The binder covers a mostly helical patch of a DUF6415 family natural product biosynthesis protein from an unclassified Streptomyces, where aliphatic and aromatic side chains lie among charged and polar ones. The binder is a nanobody, with three variable loops, CDR1 to CDR3, on a framework. Every structure and binding change here is computed, not measured.

Target sequence: MLGLLRRWAWTALDSEAVLDDVATALDGMTPSEEAIGTFVRRLRGHLMQLVDIAVSTRVRQKSAYADILIQQARALRAEEMPGGHHRGVPHLRRTAWFVSELLDQLVALGSIEGAA

Starting nanobody: QVQLVESGGGLVQAGGSLRLSCAASGNIFSINAMGWYRQTPGSQRELVATISMTADTYAGNTNYVDSVKGRFTISGDNAKNTVYLQMSSLKPEDTAVYYCNLADFDYRRFRLYEYWGQGTQVTVSS

This is the structural model for those sequences.
């Protein structure tokens, strides 16, 4: 049961959607004030899914670089959701960067399929 | 720009102790991780221990490879940009070159810089 649940979570990752959201957030197009909260929540969801995969595959025991990413990803999640556009845009871009970097590390360390 | 200065290696008998130090010179960012890797001839460098060096609630977050848990302790002095590896109950299999590593994160530019020390030999005799 536990092993099946981990595989389900891992296979549920939509890496195309993750990459598309990262590209949108980092390409310099600023979301509207109305859209930014929803976008930040979506990127935080991607980030926590990647953290769950990283923990279940023991990535922290393999790389100091990945370990700092995981710790800082958790710190970012613990921050209050930004109110409004001024604080929201920097938070969105930071979140997207962590998603992108953690995804790259998980691929490189063999935790996510596509590490070939 | 940043240089890592390692010290504290040497020869020690099994069961003994050593304390490694690694000081980062230059300006480093408030979000960083430092750690120690080790390497024996013919093998890849492997992680030994890491610590996150921040001024917030994550100061002192540590991680260890299983083979050193309970014997090695990593700690940091944020004011000196220095980390220490206290190695106790040393075994001959701990013999290696130990490398300090810094992962220094420029949050504002979204750049990660990685630096390595020159290595210090630790030799544990039977």
């Amino acid at each position: 049961m536990l092993g099946l649940l981990r595989r389900w979570a891992w296979t549920a990752l939509d890496s195309e959607a993750v990459l598309d959201d990262v590209a949108t957030a980092l390409d310099g197009m600023t979301p509207s004030e109305e859209a930014i909260g929803t976008f930040v929540r979506r990127l935080r969801g991607h980030l926590m899914q990647l953290v769950d995969i990283a923990v279940s595959t023991r990535v922290r025991q393999k790389s100091a670089y990945a370990d700092i990413l995981i710790q800082q990803a958790r710190a970012l999640r613990a921050e209050e959701m930004p109110g409004g556009h001024h604080r929201g845009v920097p938070h969105l871009r930071r979140t997207a960067w962590f998603v992108s970097e953690l995804l790259d590390q998980l691929v490189a360390l063999g935790s996510i399929e596509g590490a070939a | 720009q940043v240089q890592l200065v390692e010290s504290g290696g040497g020869l020690v008998q099994a069961g003994g102790s050593l304390r490694l130090s690694c000081a980062a010179s230059g300006n480093i960012f408030s979000i960083n991780a430092m750690g120690w890797y080790r390497q024996t001839p013919g093998s890849q460098r492997e992680l030994v221990a890491t610590i996150s060096m921040t001024a917030d609630t994550y100061a002192g977050n540590t991680n260890y490879v299983d083979s050193v848990k309970g014997r090695f302790t990593i700690s940091g002095d944020n004011a000196k940009n220095t980390v220490y590896l206290q190695m106790s109950s040393l075994k001959p299999e701990d013999t290696a070159v130990y490398y300090c590593n810094l992962a220094d994160f420029d949050y504002r530019r979204f750049r990660l810089y990685e630096y390595w020390g020159q290595g210090t030999q630790v030799t544990v005799s039977s």

Numbering is sequential along each chain rather than following an antibody scheme. Residues belong to the binder unless marked as the target's. Each variant is compared with the parent, the best design up to that point.

What happens with Asn32 to Asp in CDR1, plus Thr50 to Asp and Ser52 to Tyr in CDR2?

Result: The variant is predicted to bind more weakly and cannot be placed reliably. In the parent, Asn32 grazes target Ile68, Thr50 rests on target Ala64 and hydrogen-bonds to target Asp67, and Ser52 hydrogen-bonds to target Gln71. Asp50 would plausibly repel target Asp67, and tyrosine may be too large for serine's place.

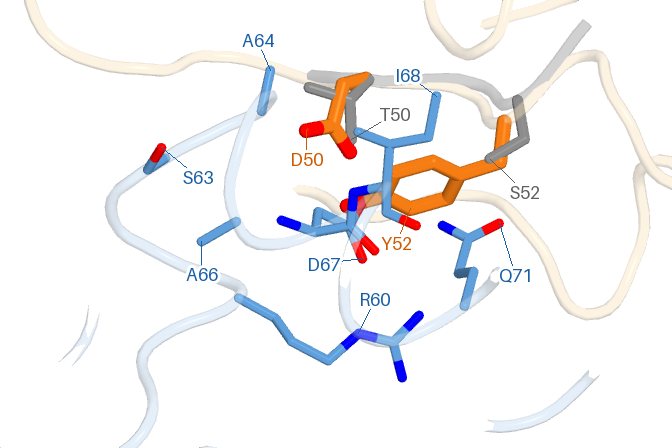
Ser52 to Tyr and Thr50 to Asp on the parent's pose near target Ala64, Asp67 and Gln71, with old side chains gray, new ones orange and target residues blue. In every panel, a dashed line is a polar contact in that particular model; only those that persist from model to model count as bonds in the text.

How do Asn101 to Ile and Phe110 to Ile, both in CDR3, fare?

Result: The calculation disfavors them and finds no dependable pose. Asn101 only brushes target Ala64, whereas Phe110 lies against target Arg94 and Trp97, its backbone hydrogen-bonding to the latter. Branched isoleucine may fit poorly where the flat ring sits.

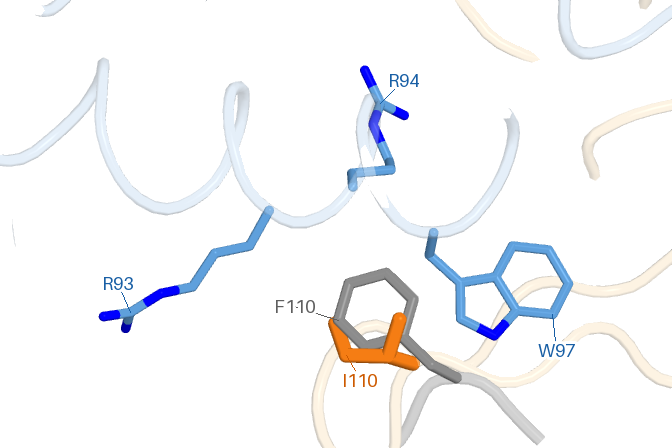
Phe110 to Ile beside target Arg93, Arg94 and Trp97.

What about Tyr58 to Thr in CDR2 with Phe110 to Trp?

Result: These are predicted to be deleterious, with an uncertain binding geometry. Tyr58 has no lasting target contact in the parent. Tryptophan keeps position 110 aromatic but could crowd target Arg94 and Trp97.

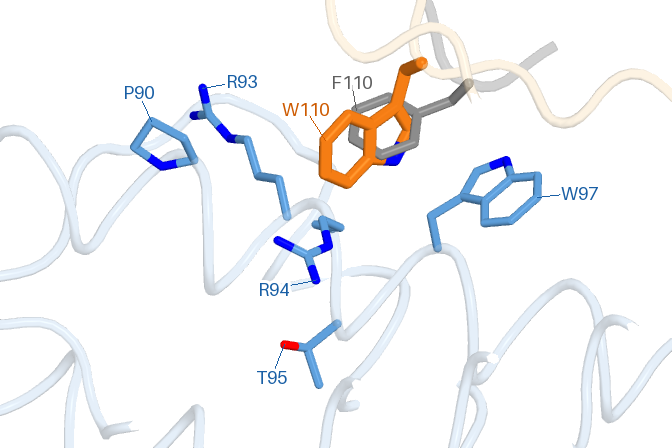
Phe110 to Trp with target Arg93, Arg94 and Trp97.

What follows from Thr50 to Gly, Tyr58 to Trp and, in CDR3, Phe105 to Tyr?

Result: Weaker binding is predicted, and no clear pose emerges. Glycine removes the side chain that meets target Ala64 and Asp67. Tyr105 adds a hydroxyl to a ring nestled against target Trp97 and Phe98, where it may lack a partner.

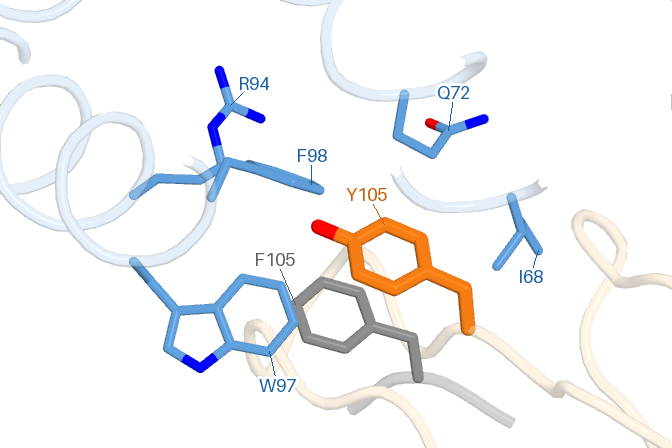
Phe105 to Tyr near target Trp97 and Phe98.

How does the design respond to Tyr58 to Phe, with Tyr107 to Gly and Leu112 to Ser in CDR3?

Result: The set is disfavored by the calculation, leaving the complex unresolved. Glycine cannot reproduce Tyr107's side chain, a residue that hydrogen-bonds to target Arg94. Small, polar serine probably sacrifices Leu112's hydrophobic contact with target Tyr65.

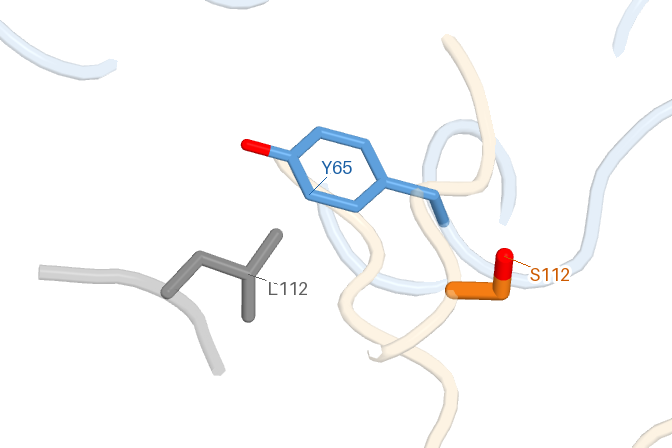
Leu112 to Ser on the parent's pose, beside target Tyr65.

What is the effect of Ala33 to Val in CDR1, Thr50 to Lys, and Ala103 to Phe and Leu112 to Trp in CDR3?

Result: The combination is predicted to be damaging and has no trustworthy pose. Ala33 sits against target Ile68, which Ala103 just reaches. Every substitution adds bulk around target Ala64, Tyr65 and Ile68, so crowding may outweigh any attraction between Lys50 and target Asp67.

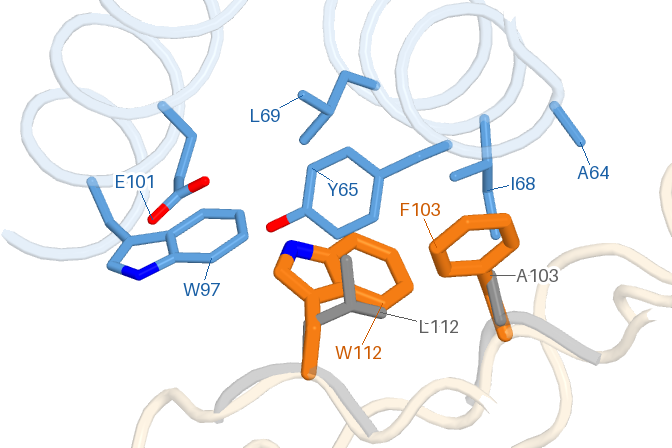
Leu112 to Trp and Ala103 to Phe on the parent's pose, near target Ala64, Tyr65, Ile68 and Trp97.

What happens with Thr57 to Ser in CDR2, plus Ala103 to Val, Phe105 to Leu and Phe110 to Gly?

Result: The variant is predicted to bind much more tightly and becomes the parent, carrying all four substitutions forward. Where alanine only skims target Ile68, Val103 fits against target Ala64, Tyr65 and Ile68. Leu105 gives up the contacts with target Trp97 and Phe98 for a light touch on target Gln72, and Gly110 merely grazes target Trp97. Position 57 stays off the target. Valine may fill a small hydrophobic space while removing two rings lets CDR3 resettle, but no substitution is tested alone.

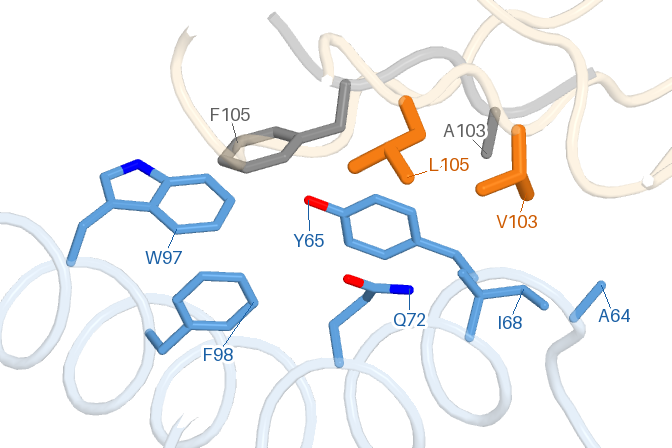
Phe105 to Leu and Ala103 to Val among target Ala64, Tyr65, Ile68, Gln72, Trp97 and Phe98.

How do Ala33 to Ile, Tyr58 to Phe and Leu105 to Phe compare with this parent?

Result: They are strongly disfavored by the calculation, and the pose becomes uncertain. Ala33, Tyr58 and Leu105 lightly touch target Ile68, Gln71 and Gln72, respectively. Isoleucine may be too bulky at 33, or the restored ring at 105 may no longer suit the loop.

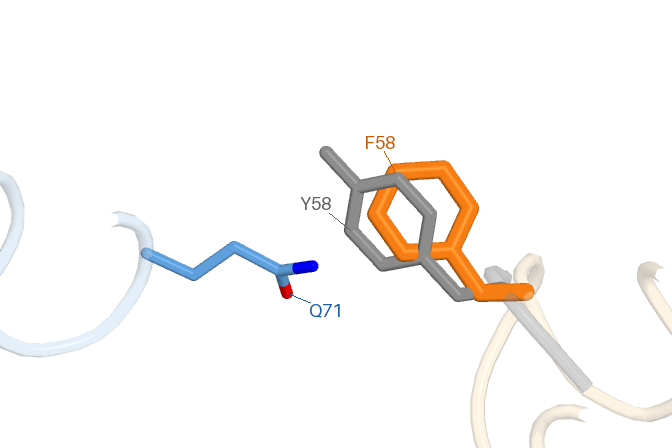
Tyr58 to Phe on the parent's pose, next to target Gln71.

What about Thr50 to Ile with three CDR3 substitutions, Leu105 to Asn, Arg111 to Leu and Tyr113 to Val?

Result: Much weaker binding is predicted, without a reliable placement. Isoleucine retains Thr50's branching but brings more bulk and no hydroxyl to target Ala64, while Asn105 trades hydrocarbon for an amide. Arg111 only brushes target Trp97 and Tyr113 makes no lasting contact, so their roles are unclear.

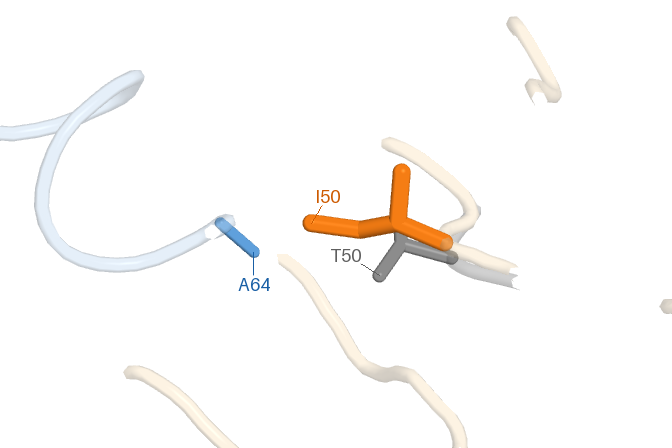
Thr50 to Ile on the parent's pose, facing target Ala64.

What comes of Thr50 to Leu, together with Leu105 to Thr, Arg111 to Met and Glu114 to Tyr in CDR3?

Result: The set is predicted to be highly deleterious, and its pose is unsettled. Glu114's light contact with target Tyr65 explains little. Every replacement of Thr50 so far belongs to a disfavored variant, suggesting that a small, partly polar side chain suits the spot beside target Ala64, though other substitutions always accompany it.

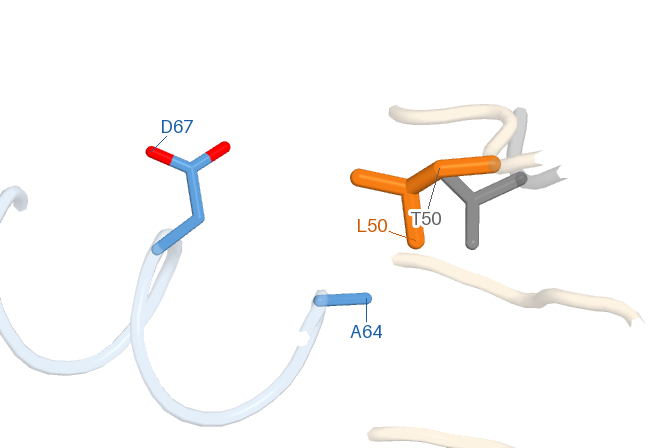
Thr50 to Leu on the parent's pose, near target Ala64 and Asp67.

How do Tyr58 to Phe, Leu105 to Tyr, Leu112 to Met and Tyr113 to Asn fare?

Result: The calculation heavily disfavors them and cannot position the binder with confidence. Methionine is hydrophobic but more flexible than leucine and may fit target Tyr65 less well. Position 105 also regains a ring near target Gln72, and position 58 loses its hydroxyl.

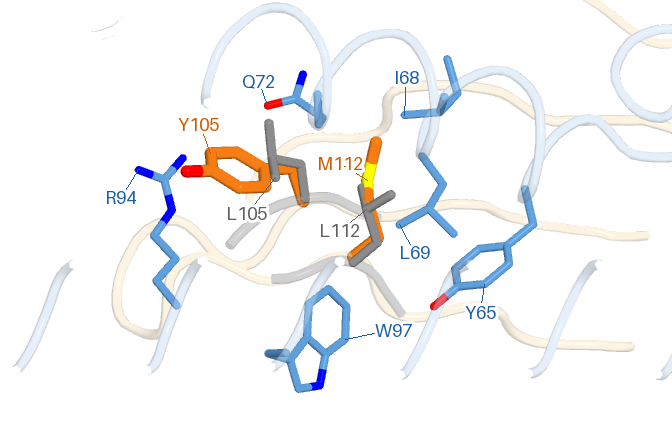
Leu112 to Met and Leu105 to Tyr on the parent's pose, with target Tyr65, Ile68, Gln72 and Trp97.

What does Met53 to Asn in CDR2 do alongside Arg111 to Tyr?

Result: This pair is predicted to bind far more weakly. Position 53 has no stable target contact before or after, and Tyr111 loses arginine's faint contact with target Trp97. So small a contact change does not explain so large a drop.

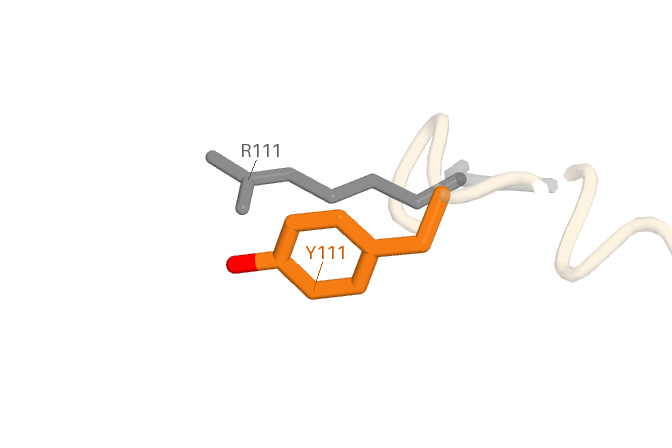
Arg111 to Tyr, with the parent laid onto the variant's pose and no target residue near enough to draw.

What happens with Asn32 to Met, Val103 to Thr, Leu105 to Ile and, also in CDR3, Arg109 to Ser?

Result: The variant is strongly disfavored, with no credible pose. Threonine resembles valine in shape but would put a hydroxyl against target Ala64, Tyr65 and Ile68, a likely cost on nonpolar surface. Asn32 and Leu105 make only glancing contacts in the parent, and Arg109 no persistent one.

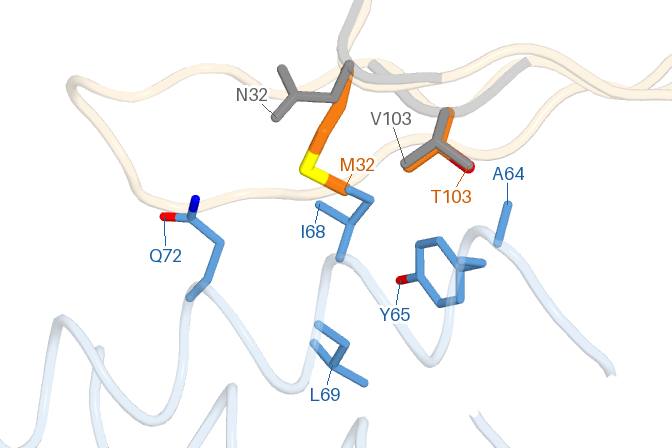
Asn32 to Met and Val103 to Thr on the parent's pose, near target Ala64, Tyr65 and Ile68.

What is the effect of Asn32 to Tyr with Val103 to Glu?

Result: These are predicted to be severely damaging, and the binder's position is left in doubt. Glutamate would bring a charge into Val103's hydrophobic contact, where shedding water is probably costly. Tyrosine at 32 could also crowd target Ile68.

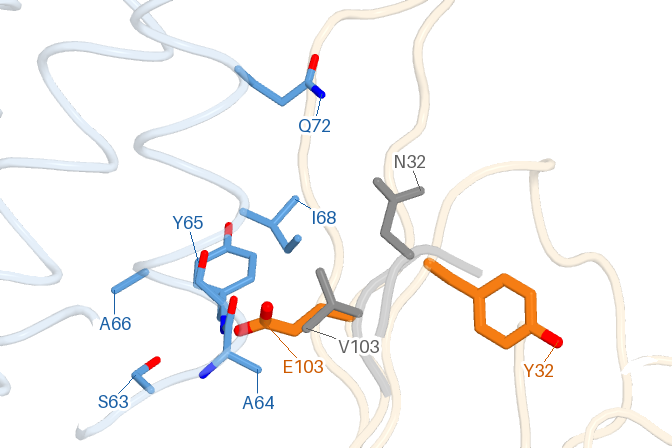
Val103 to Glu and Asn32 to Tyr on the parent's pose, around target Ala64, Tyr65, Ile68 and Gln72.

How does the design respond to Asn32 to Gln with Ala55 to Asp in CDR2?

Result: Tighter binding is predicted, and both substitutions pass into the new parent. Gln32 settles against target Ile68, which asparagine only skims, while position 55 remains off the target. Glutamine's extra methylene plausibly supplies the reach, though an indirect contribution from Asp55 cannot be excluded.

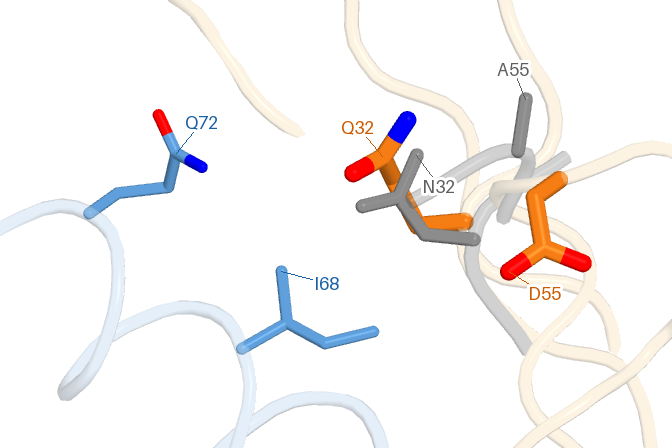
Asn32 to Gln and Ala55 to Asp, with target Ile68 and Gln72.

What about Asp56 to Gly in CDR2 with Arg111 to Tyr?

Result: The pair is predicted to be neutral, so the parent stays. Position 56 has no lasting contact either way. In this parent Arg111 rests on target Trp97, and tyrosine extends that contact to target Arg94. The broader contact either adds little or is offset by Gly56 loosening CDR2.

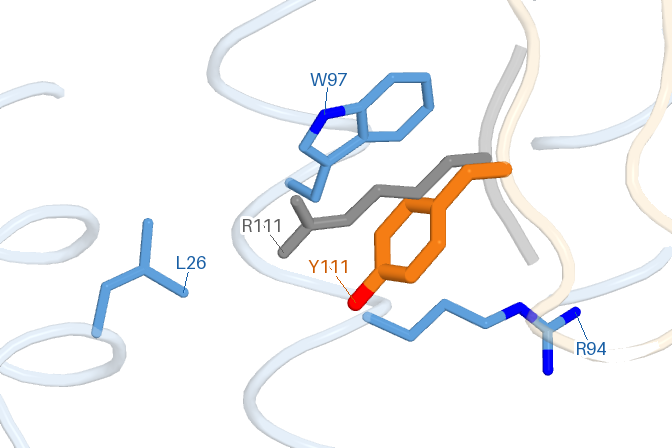
Arg111 to Tyr near target Arg94 and Trp97.

What follows from Gln32 to Phe, Ala33 to Val, Gly110 to Met and Glu114 to Ile?

Result: The calculation strongly disfavors the variant and yields no firm pose. Gln32 lies against target Ile68 and Glu114 against target Tyr65. Ala33 grazes target Ala64 and Ile68, and Gly110 skims target Arg94, Trp97 and Phe98. Added bulk may not fit these close approaches, and methionine could restrict backbone shapes that glycine allows.

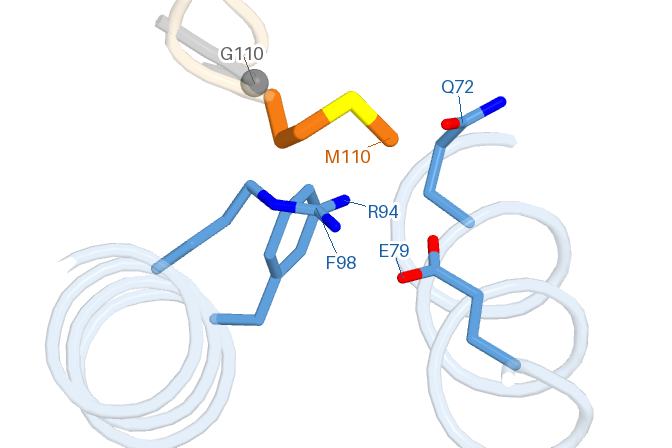
Gly110 to Met on the parent's pose, near target Arg94 and Phe98.

How do Met53 to Asn, Tyr107 to Arg and Arg111 to Tyr fare together?

Result: They are predicted to be beneficial, and all three are kept. Tyr111 again reaches target Arg94 as well as Trp97, and the unchanged Tyr58 gains a backbone hydrogen bond to target Asp67. Positions 53 and 107 stay off the target before and after. Asn53 and Tyr111 are strongly disfavored as a pair on the earlier parent, so their effect appears to depend on Gln32, Asp55 or Arg107.

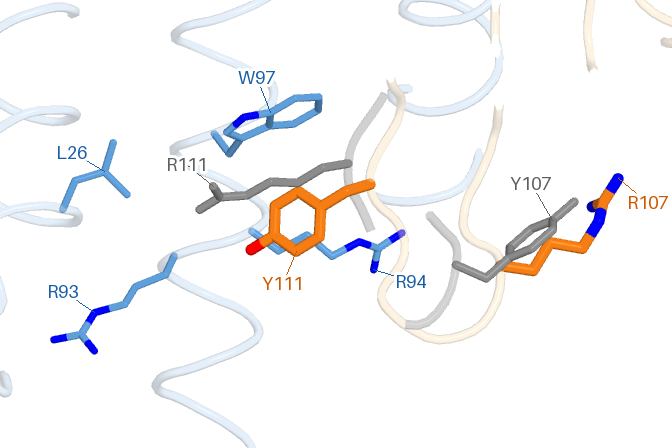
Arg111 to Tyr and Tyr107 to Arg, with target Arg93, Arg94 and Trp97.

This variant is the best overall, with a confidently modelled interface and much tighter predicted binding than the starting nanobody.

Final sequence: QVQLVESGGGLVQAGGSLRLSCAASGNIFSIQAMGWYRQTPGSQRELVATISNTDDSYAGNTNYVDSVKGRFTISGDNAKNTVYLQMSSLKPEDTAVYYCNLVDLDRRRGYLYEYWGQGTQVTVSS

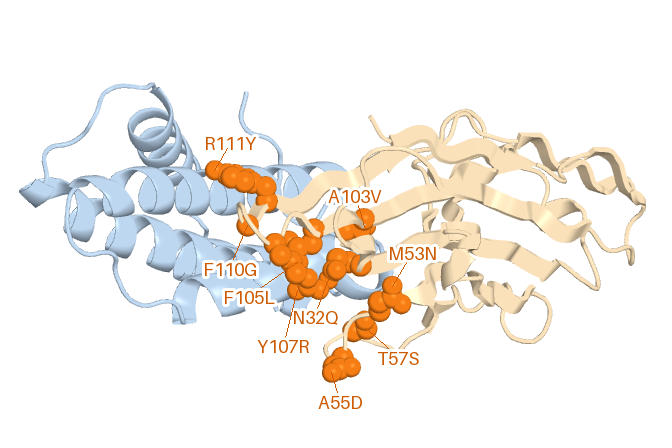
The final complex, with the target pale blue, the binder pale orange and side chains that differ from the start as orange spheres.

The predictions favor closely fitted hydrophobic contact around target Ala64, Tyr65 and Ile68. Compact, nonpolar Val103 meets all three, and Leu112 spans target Tyr65, Ile68, Leu69 and Trp97. Around them, Gln32 reaches target Ile68, small Thr50 meets target Ala64, Leu105 lies on target Gln72 and Glu114 on target Tyr65. Target Arg94 and Trp97 accept an aromatic ring at 111, depending on the surrounding sequence, with glycine at 110.

The polar rim is served by hydrogen bonds: Tyr37 to the backbone of target Ala64, Thr54 to target Gln71, the Asp56 backbone to target Arg60, and Tyr58 to target Gln61 and, through its backbone, target Asp67.

The calculations argue against polar, charged or bulky replacements at 103, rings at 32, extra bulk at 33, and replacing Thr50, Tyr58, Leu105, Gly110 or Leu112. Because every variant combines substitutions, these are tendencies among the predictions rather than rules for single residues.